# Substitutions in a nanobody directed at a Deinococcus XRE-family regulator

The target is a transcriptional regulator with an XRE-family HTH domain, from Deinococcus.

Target sequence: MAKAKEVKTLEEWRAHRGLTVQAMADAAGLTRGAMGDYIKGRKEPGIRLAYRIAGALGVDVTQIANWRPESGGERGSASEDLAAASR

Starting nanobody, numbered sequentially along the chain: QVQLVESGGGLVQAGGSLRLSCAASGLTLSSNWVGWFRQAPGKEREFVAAILRGGTIIYADSVKGRFTISRDNSKNTQYLQMNSLKPEDTAVYYCAAFTSSGGYGGPGDDYWGQGTQVTVSS

Computed backbone of the complex, before any changes:
Amino acid sequence: MAKAKEVKTLEEWRAHRGLTVQAMADAAGLTRGAMGDYIKGRKEPGIRLAYRIAGALGVDVTQIANWRPESGGERGSASEDLAAASR
Amino acid sequence: QVQLVESGGGLVQAGGSLRLSCAASGLTLSSNWVGWFRQAPGKEREFVAAILRGGTIIYADSVKGRFTISRDNSKNTQYLQMNSLKPEDTAVYYCAAFTSSGGYGGPGDDYWGQGTQVTVSS
């Protein structure tokens, strides 16, 4: 099984990069409040905004756990397969 | 083969200025997330400033208004102008590039320079 790069939540990526919520928001063209809503899971972005937020963090959208399919079923990665078993 | 080479560090008095350079080879700065991080002794590395793919500029709150990031695409070099330096700016400054896969799937790689020491005396 090929290993994927690290997958983290938005908040984990923000902390890992050492960015404030404001800096992330600036990078994505959002207000601080709107970015906070995405970080806390109150809102989900559309596809173009998802790419901008991932770009603000210097990662690919596939590395953001918040937006991966909730695959309680049959996902391809070993970690996702374990989560799928718990659904 | 990707290389990021920092230069311009040194010793400066508080209130002074320094300009750091990051010369890149093996990747194009304008096509990637490229920025500066710093690490003081006994502390975790922290973000300073970056120019994102597409040209968006971001700064850490602690440096806004004092530091200016810029890029010369013809020289594939990024600069950090540091003004009104304070002793708490003392750190090793690293240039970092976070690349993308270029649309072929999967994440890219993180690249780091060797670091350049900045020391601000009171």
């Amino acid at each position: 099984m090929a290993k994927a790069k690290e997958v983290k939540t938005l908040e984990e990526w923000r902390a890992h990069r050492g960015l404030t919520v404001q800096a992330m928001a600036d990078a994505a063209g959002l207000t601080r409040g709107a970015m906070g809503d995405y970080i806390k899971g109150r809102k989900e972005p559309g596809i173009r905004l998802a790419y901008r937020i991932a770009g603000a963090l210097g990662v690919d959208v596939t590395q953001i756990a918040n937006w991966r399919p909730e695959s309680g079923g049959e996902r391809g990665s070993a970690s996702e397969d374990l989560a799928a078993a718990s659904r | 083969q990707v290389q990021l080479v920092e230069s311009g560090g040194g010793l400066v008095q508080a209130g002074g200025s320094l300009r750091l350079s990051c010369a890149a080879s093996g990747l194009t700065l304008s096509s990637n997330w490229v920025g500066w991080f710093r690490q003081a002794p006994g502390k975790e590395r922290e973000f300073v400033a970056a120019i994102l793919r597409g040209g968006t500029i971001i700064y850490a709150d602690s440096v806004k208004g004092r530091f200016t990031i810029s890029r010369d695409n013809s020289k594939n070099t990024q600069y950090l102008q540091m003004n009104s330096l304070k002793p708490e700016d003392t750190a090793v400054y690293y240039c970092a590039a976070f690349t993308s896969s270029g649309g072929y799937g999967g994440p890219g790689d993180d690249y780091w320079g060797q670091g350049t020491q900045v020391t601000v005396s009171s």

Every structure and binding outcome described here comes from computational prediction rather than measurement.

(1) With Y59R in CDR2, the binder is predicted to fall far short of the reference, meaning the best design so far and here the starting nanobody. Binder Y59 only grazes target A23, yet the arginine mutant cannot be placed reliably on the target. So marginal a contact does not explain so large a loss.

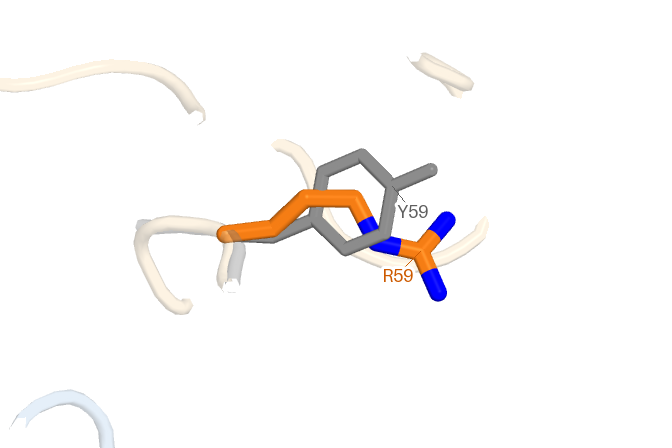
Y59R is overlaid on the reference pose, with the old side chain gray and the new one orange; target residues, blue in other close-ups, are too distant to appear. Only one of the repeated predictions is pictured each time, with dashes for its possible hydrogen bonds; the description keeps to bonds found in a majority of the models.

(2) The CDR1 mutant W33Q is set against the reference, and its modelled binding proves far inferior. Binder W33 hydrogen-bonds to the backbone of target A56 and lies against target G58, whereas the mutant has no dependable binding geometry. Glutamine can also donate a hydrogen bond, but probably cannot replace a broad indole ring over the backbone that a glycine leaves exposed.

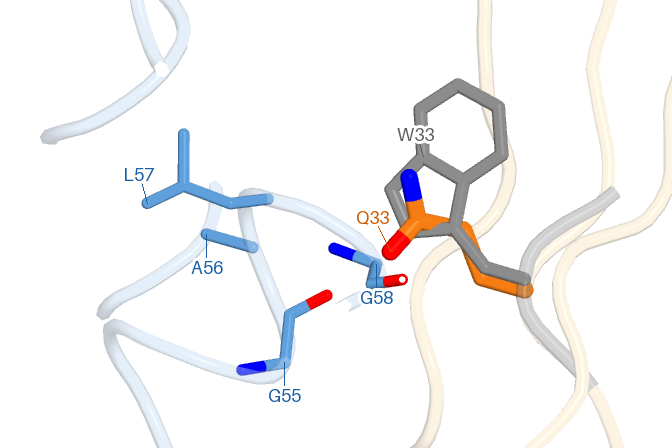
W33Q is overlaid on the reference pose beside target G55, A56, L57 and G58.

(3) In this model, Y59I/D110F appears to leave the binder much worse at binding the target. The pair alters the glancing CDR2 contact with target A23 and removes the CDR3 carboxylate that forms a salt bridge with target R17. No credible complex emerges, and the effects of the two substitutions cannot be separated.

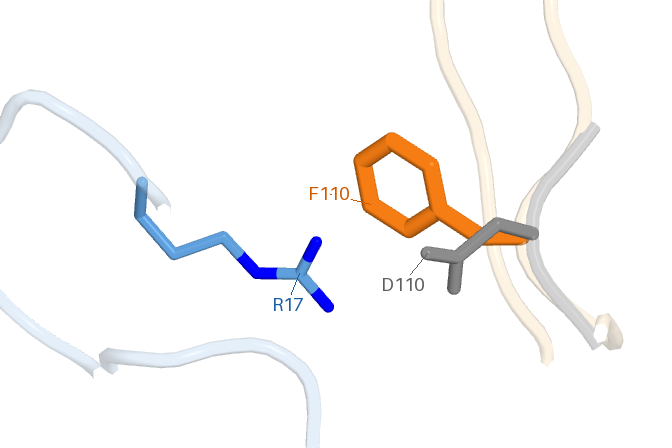
D110F is overlaid on the reference pose beside target R17.

(4) For D109S in CDR3, the predicted verdict is a strong destabilization of binding. Binder D109 forms a salt bridge with target K5, which the short, neutral serine cannot reproduce. The mutant's position on the target becomes uncertain, suggesting that this charge pair helps to anchor the loop.

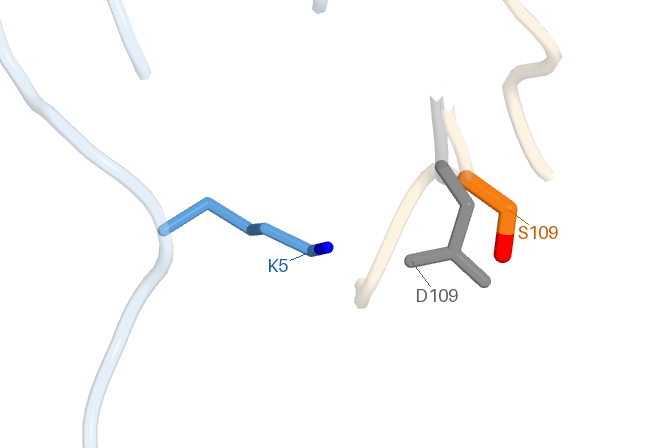
D109S is overlaid on the reference pose beside target K5.

(5) Modelling L52V in CDR2 suggests better binding, and this mutant becomes the reference. Valine rests against target A27 and A56, as leucine does, but the binder shifts on the target. These alanines offer a shallow nonpolar surface, and a shorter hydrophobic side chain may let the surrounding loops settle on it more comfortably.

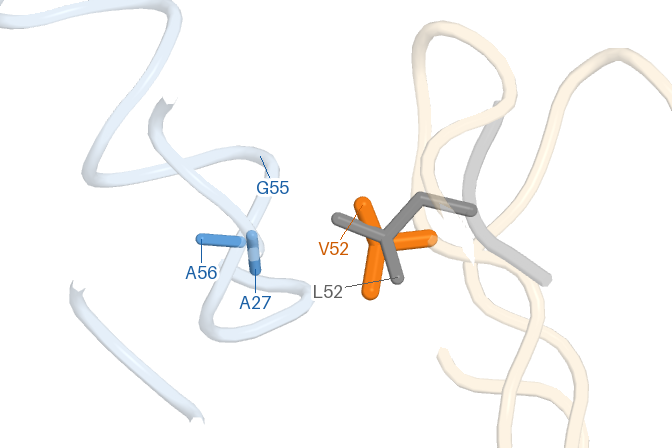
L52V is shown with target A27, G55 and A56.

(6) With W33T in place, the binder is expected to underperform the reference by a wide margin. In the reference, binder W33 covers target L57 as well as G58 and keeps its hydrogen bond to the A56 backbone. Threonine is presumably too small to span this stretch, and the mutant finds no well-defined placement.

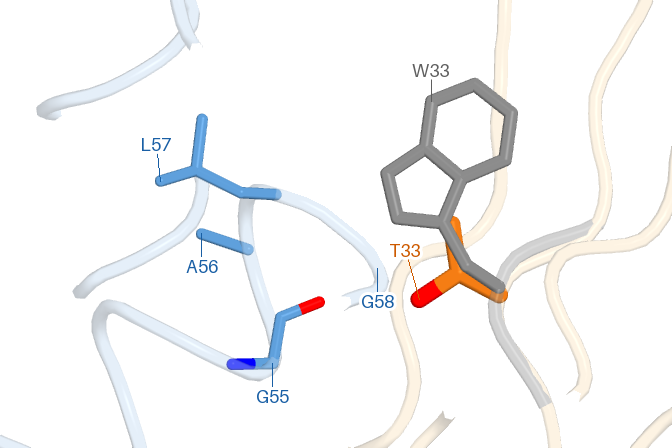
W33T is overlaid on the reference pose beside target G55, A56, L57 and G58.

(7) When the CDR3 mutant S100T is compared with the reference, its computed binding is superior, and the substitution is carried forward. Serine's hydrogen bond to target D60 gives way to a packing contact from threonine. Further along the binder loop, the G106 backbone gains a hydrogen bond to D60, and P107 comes against target D60 and Q63. The added methyl group may favor a loop shape that fits this patch better.

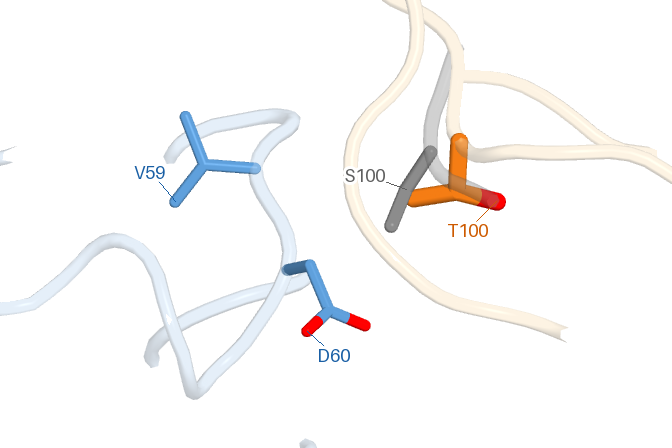
S100T is shown with target V59 and D60.

(8) In the prediction, T100Y leaves the binder far less able to bind. Tyrosine keeps the contact with target D60 and also reaches target Y51, but the binder moves. Its V52 loses target A56, while its R53 loses both packing against target G55 and a hydrogen bond to the target V59 backbone. The bulky ring seems to be accommodated at the expense of CDR2.

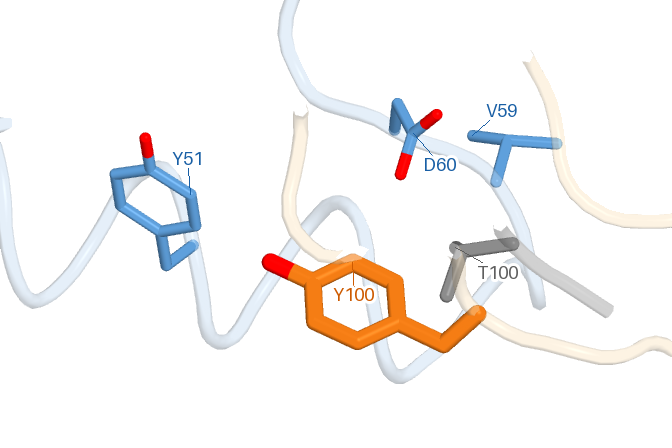
T100Y is shown with target Y51, V59 and D60.

(9) The substitution W33R is computed to be severely destabilizing for binding. The tryptophan's contacts with target A56, L57 and G58 give way to an arrangement too uncertain to interpret. Arginine is large and can donate hydrogen bonds, but its flexible, charged chain is probably a poor substitute for a rigid aromatic surface.

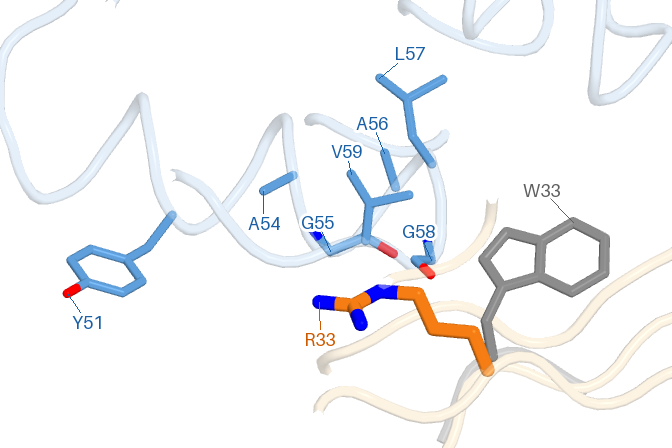
W33R is overlaid on the reference pose beside target Y51 and the stretch from A54 to V59.

(10) Modelling I58V/D110G points to poorer binding than the reference. In CDR2, valine retains isoleucine's contacts with target D26 and A27 and adds A23, while glycine in CDR3 gives up the salt bridge to target R17. The binder shifts, forming hydrogen bonds from its T100 backbone to target K5 and from its D109 to target H16. However, its G106 loses target D60, and its P107 loses target K5 and D60. Neither substitution can be blamed alone.

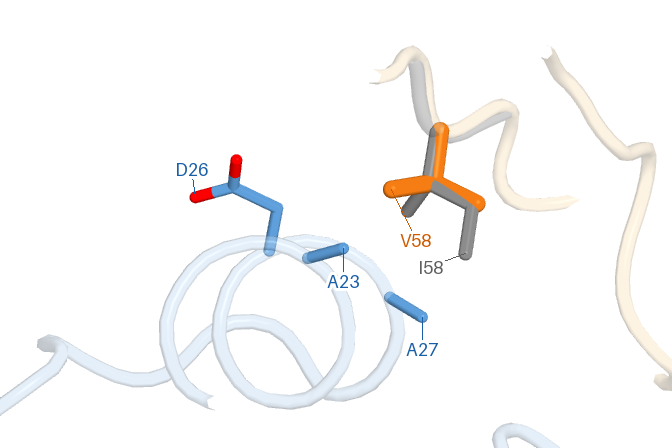
I58V is shown with target A23, D26 and A27, the earlier binder overlaid on the new pose.

(11) Carrying T56N/S101K, the binder is predicted to outperform the reference, and both substitutions are retained. In CDR2, asparagine preserves threonine's packing against target A27 and adds a hydrogen bond to that residue's backbone. Position 101 in CDR3 makes no persistent target contact as either serine or lysine. The new hydrogen bond is a plausible cause of the gain, but neither substitution is tested alone.

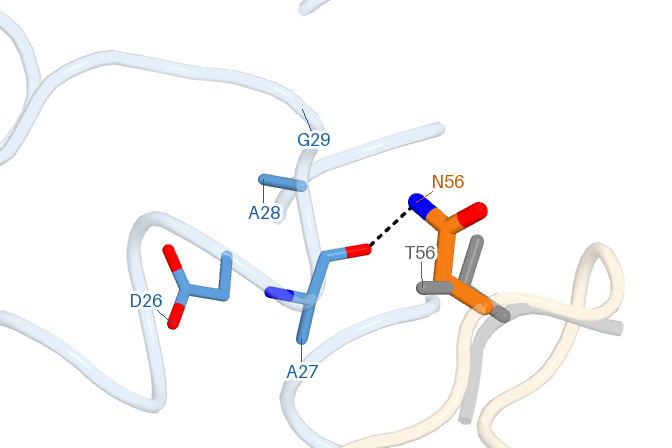
T56N is shown with target D26, A27, A28 and G29.

(12) Set against this new reference, the CDR3 mutant P107I shows inferior predicted binding. Proline nestles against target K5, D60 and Q63, whereas isoleucine holds no lasting contact. Binder Y104 also leaves target Y51, binder G106 loses its hydrogen bond to target D60, and binder D109 loses its salt bridge to target K5. Proline's constrained backbone may therefore organize much of the loop.

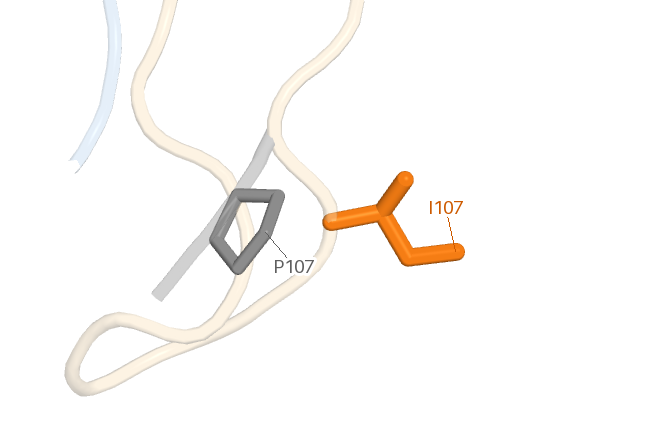
P107I is shown with the earlier binder overlaid on the new pose and no target residue near enough to draw.

(13) In this model, Y104F in CDR3 appears to leave binding about the same, and the reference keeps its tyrosine. Without the hydroxyl, the ring no longer stays against target Y51. Binder F47 gains a contact with target G18, while binder T100, G106 and D110 lose their respective interactions with target V59, D60 and R17. These interactions seem to be either dispensable here or offset by other adjustments.

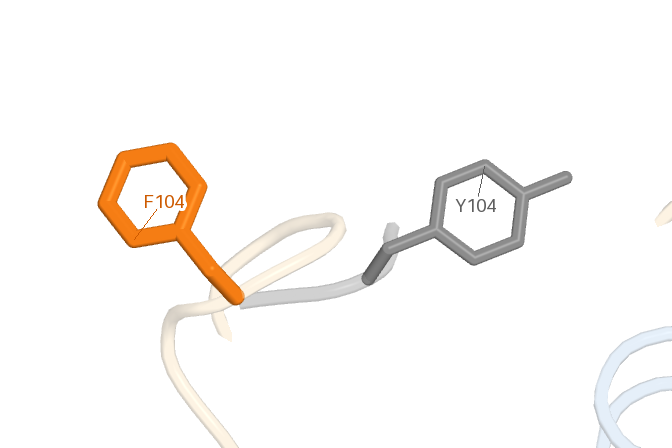
Y104F is shown with the earlier binder overlaid on the new pose and no target residue within drawing range.

(14) For P107N, the computed verdict is destabilization of binding. Asparagine keeps none of proline's contacts with target K5, D60 and Q63. Binder Y104 and G106 again lose target Y51 and D60, and binder D109 switches its salt bridge from target K5 to K3. Similar losses with a polar and a nonpolar replacement support the inference that proline's geometry is what matters.

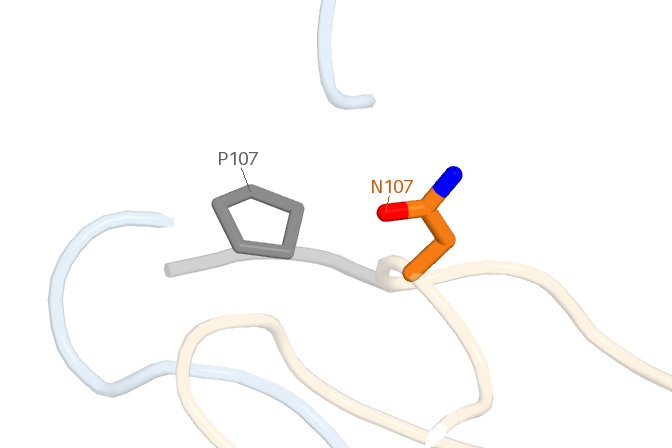
P107N is shown with the earlier binder overlaid on the new pose and no target residue close enough to appear.

(15) Modelling I58M in CDR2 suggests much poorer binding. Binder I58 sits against target L19, D26 and A27, but the methionine mutant yields no trustworthy complex. Both residues are hydrophobic, so the patch may prefer a compact, branched shape, consistent with valine staying in contact in the earlier double mutant.

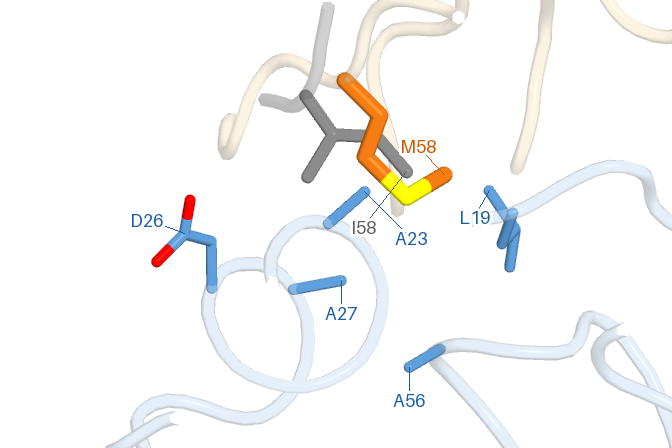
I58M is shown with target L19, A23, D26, A27 and A56.

(16) With W33Y in place, the binder is predicted to perform far below the reference. Tyrosine offers both an aromatic ring and a hydrogen-bond donor, yet no reliable arrangement replaces tryptophan's contacts with target A56, L57 and G58. Together with the other replacements at this position, this suggests that the size of the indole and the placement of its NH group are needed together.

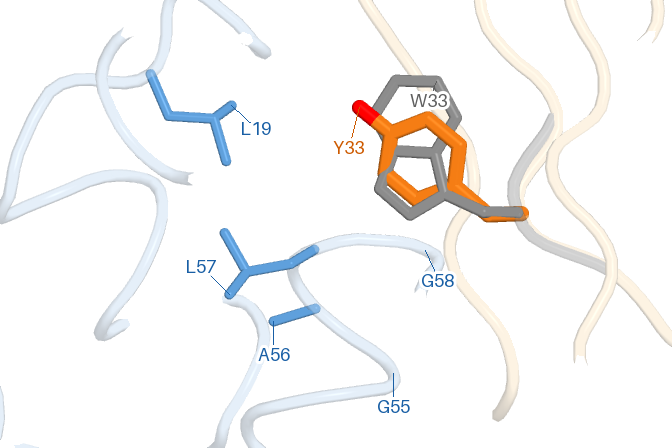
W33Y is shown with target L19, G55, A56, L57 and G58.

(17) The R53Q/G108N mutant is compared with the reference, and its modelled binding is inferior. In CDR2, glutamine keeps the backbone hydrogen bond and packing with target G55, but lacks the longer arginine's bond to the target V59 backbone. In CDR3, where glycine merely brushes target K5, asparagine hydrogen-bonds to target Q63. Binder P107 trades target K5 for K3, and binder Y104 and G106 lose target Y51 and D60. Either substitution could account for the decline.

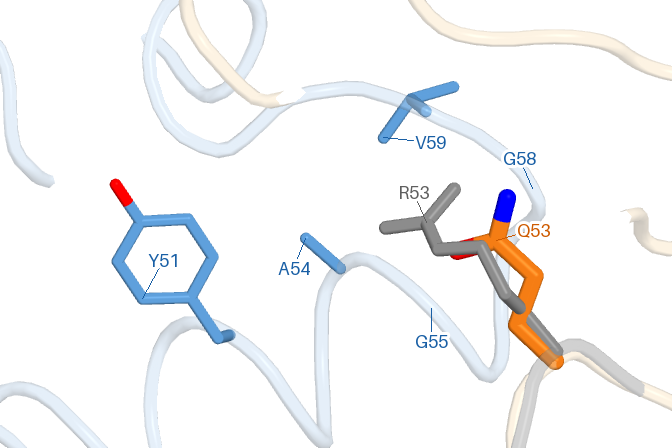
R53Q is shown with target Y51, A54, G55, G58 and V59.

(18) In the prediction, V52W/G108Y leaves the binder much worse at binding the target. Large rings replace the CDR2 valine that contacts target A27 and A56 and the CDR3 glycine near target K5, and the mutant cannot be positioned with any certainty. Crowding at the alanines and distortion of CDR3 are both plausible, and this pair does not distinguish them.

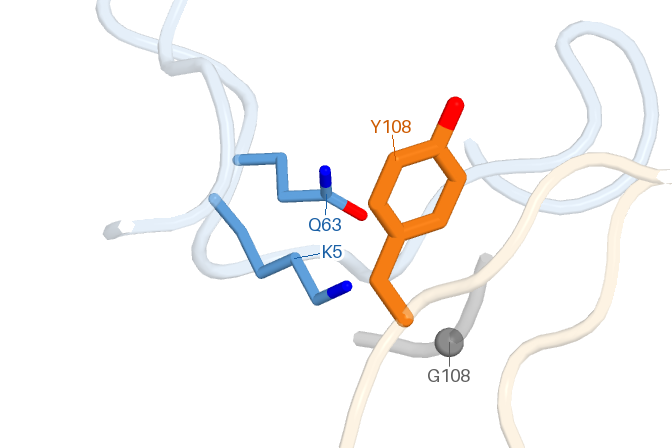
G108Y is overlaid on the reference pose beside target K5 and Q63.

The best design overall is mutant 11, which carries L52V/T56N/S100T/S101K. Its interface is modelled with confidence, and its predicted binding is far better than that of the starting nanobody.

Final sequence: QVQLVESGGGLVQAGGSLRLSCAASGLTLSSNWVGWFRQAPGKEREFVAAIVRGGNIIYADSVKGRFTISRDNSKNTQYLQMNSLKPEDTAVYYCAAFTTKGGYGGPGDDYWGQGTQVTVSS

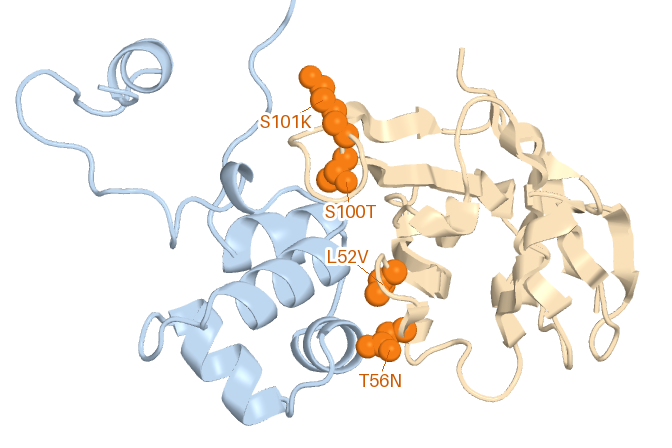
The final complex is shown with the target pale blue, the binder pale orange and the side chains that differ from the start as orange spheres.

The predictions favor a binder that covers the target's small residues and hydrogen-bonds to its exposed backbone. Binder position 33 calls for tryptophan over target A56 to G58. In CDR2, compact branched side chains suit the shallow surface, with V52 against target A27 and A56, and I58 against target L19, D26 and A27. Binder R53 and N56 bond to the target backbone at V59 and A27, although the evidence for each comes from paired substitutions. Binder F47 and F98 add aromatic contacts with target L19 and with R17 and G58, respectively, but remain untested.

In CDR3, the predictions favor threonine at 100 beside target D60, proline at 107 against target K5, D60 and Q63, and an acidic residue at 109 facing K5. The salt bridge from binder D110 to target R17 is less clearly required, and position 104 tolerates phenylalanine. They argue against replacing binder W33 or P107, neutralizing D109, or placing methionine at 58 or a bulky ring at 100, and less conclusively against large rings at 52 and 108. Binder Y59 is also best retained, for reasons its contacts do not reveal.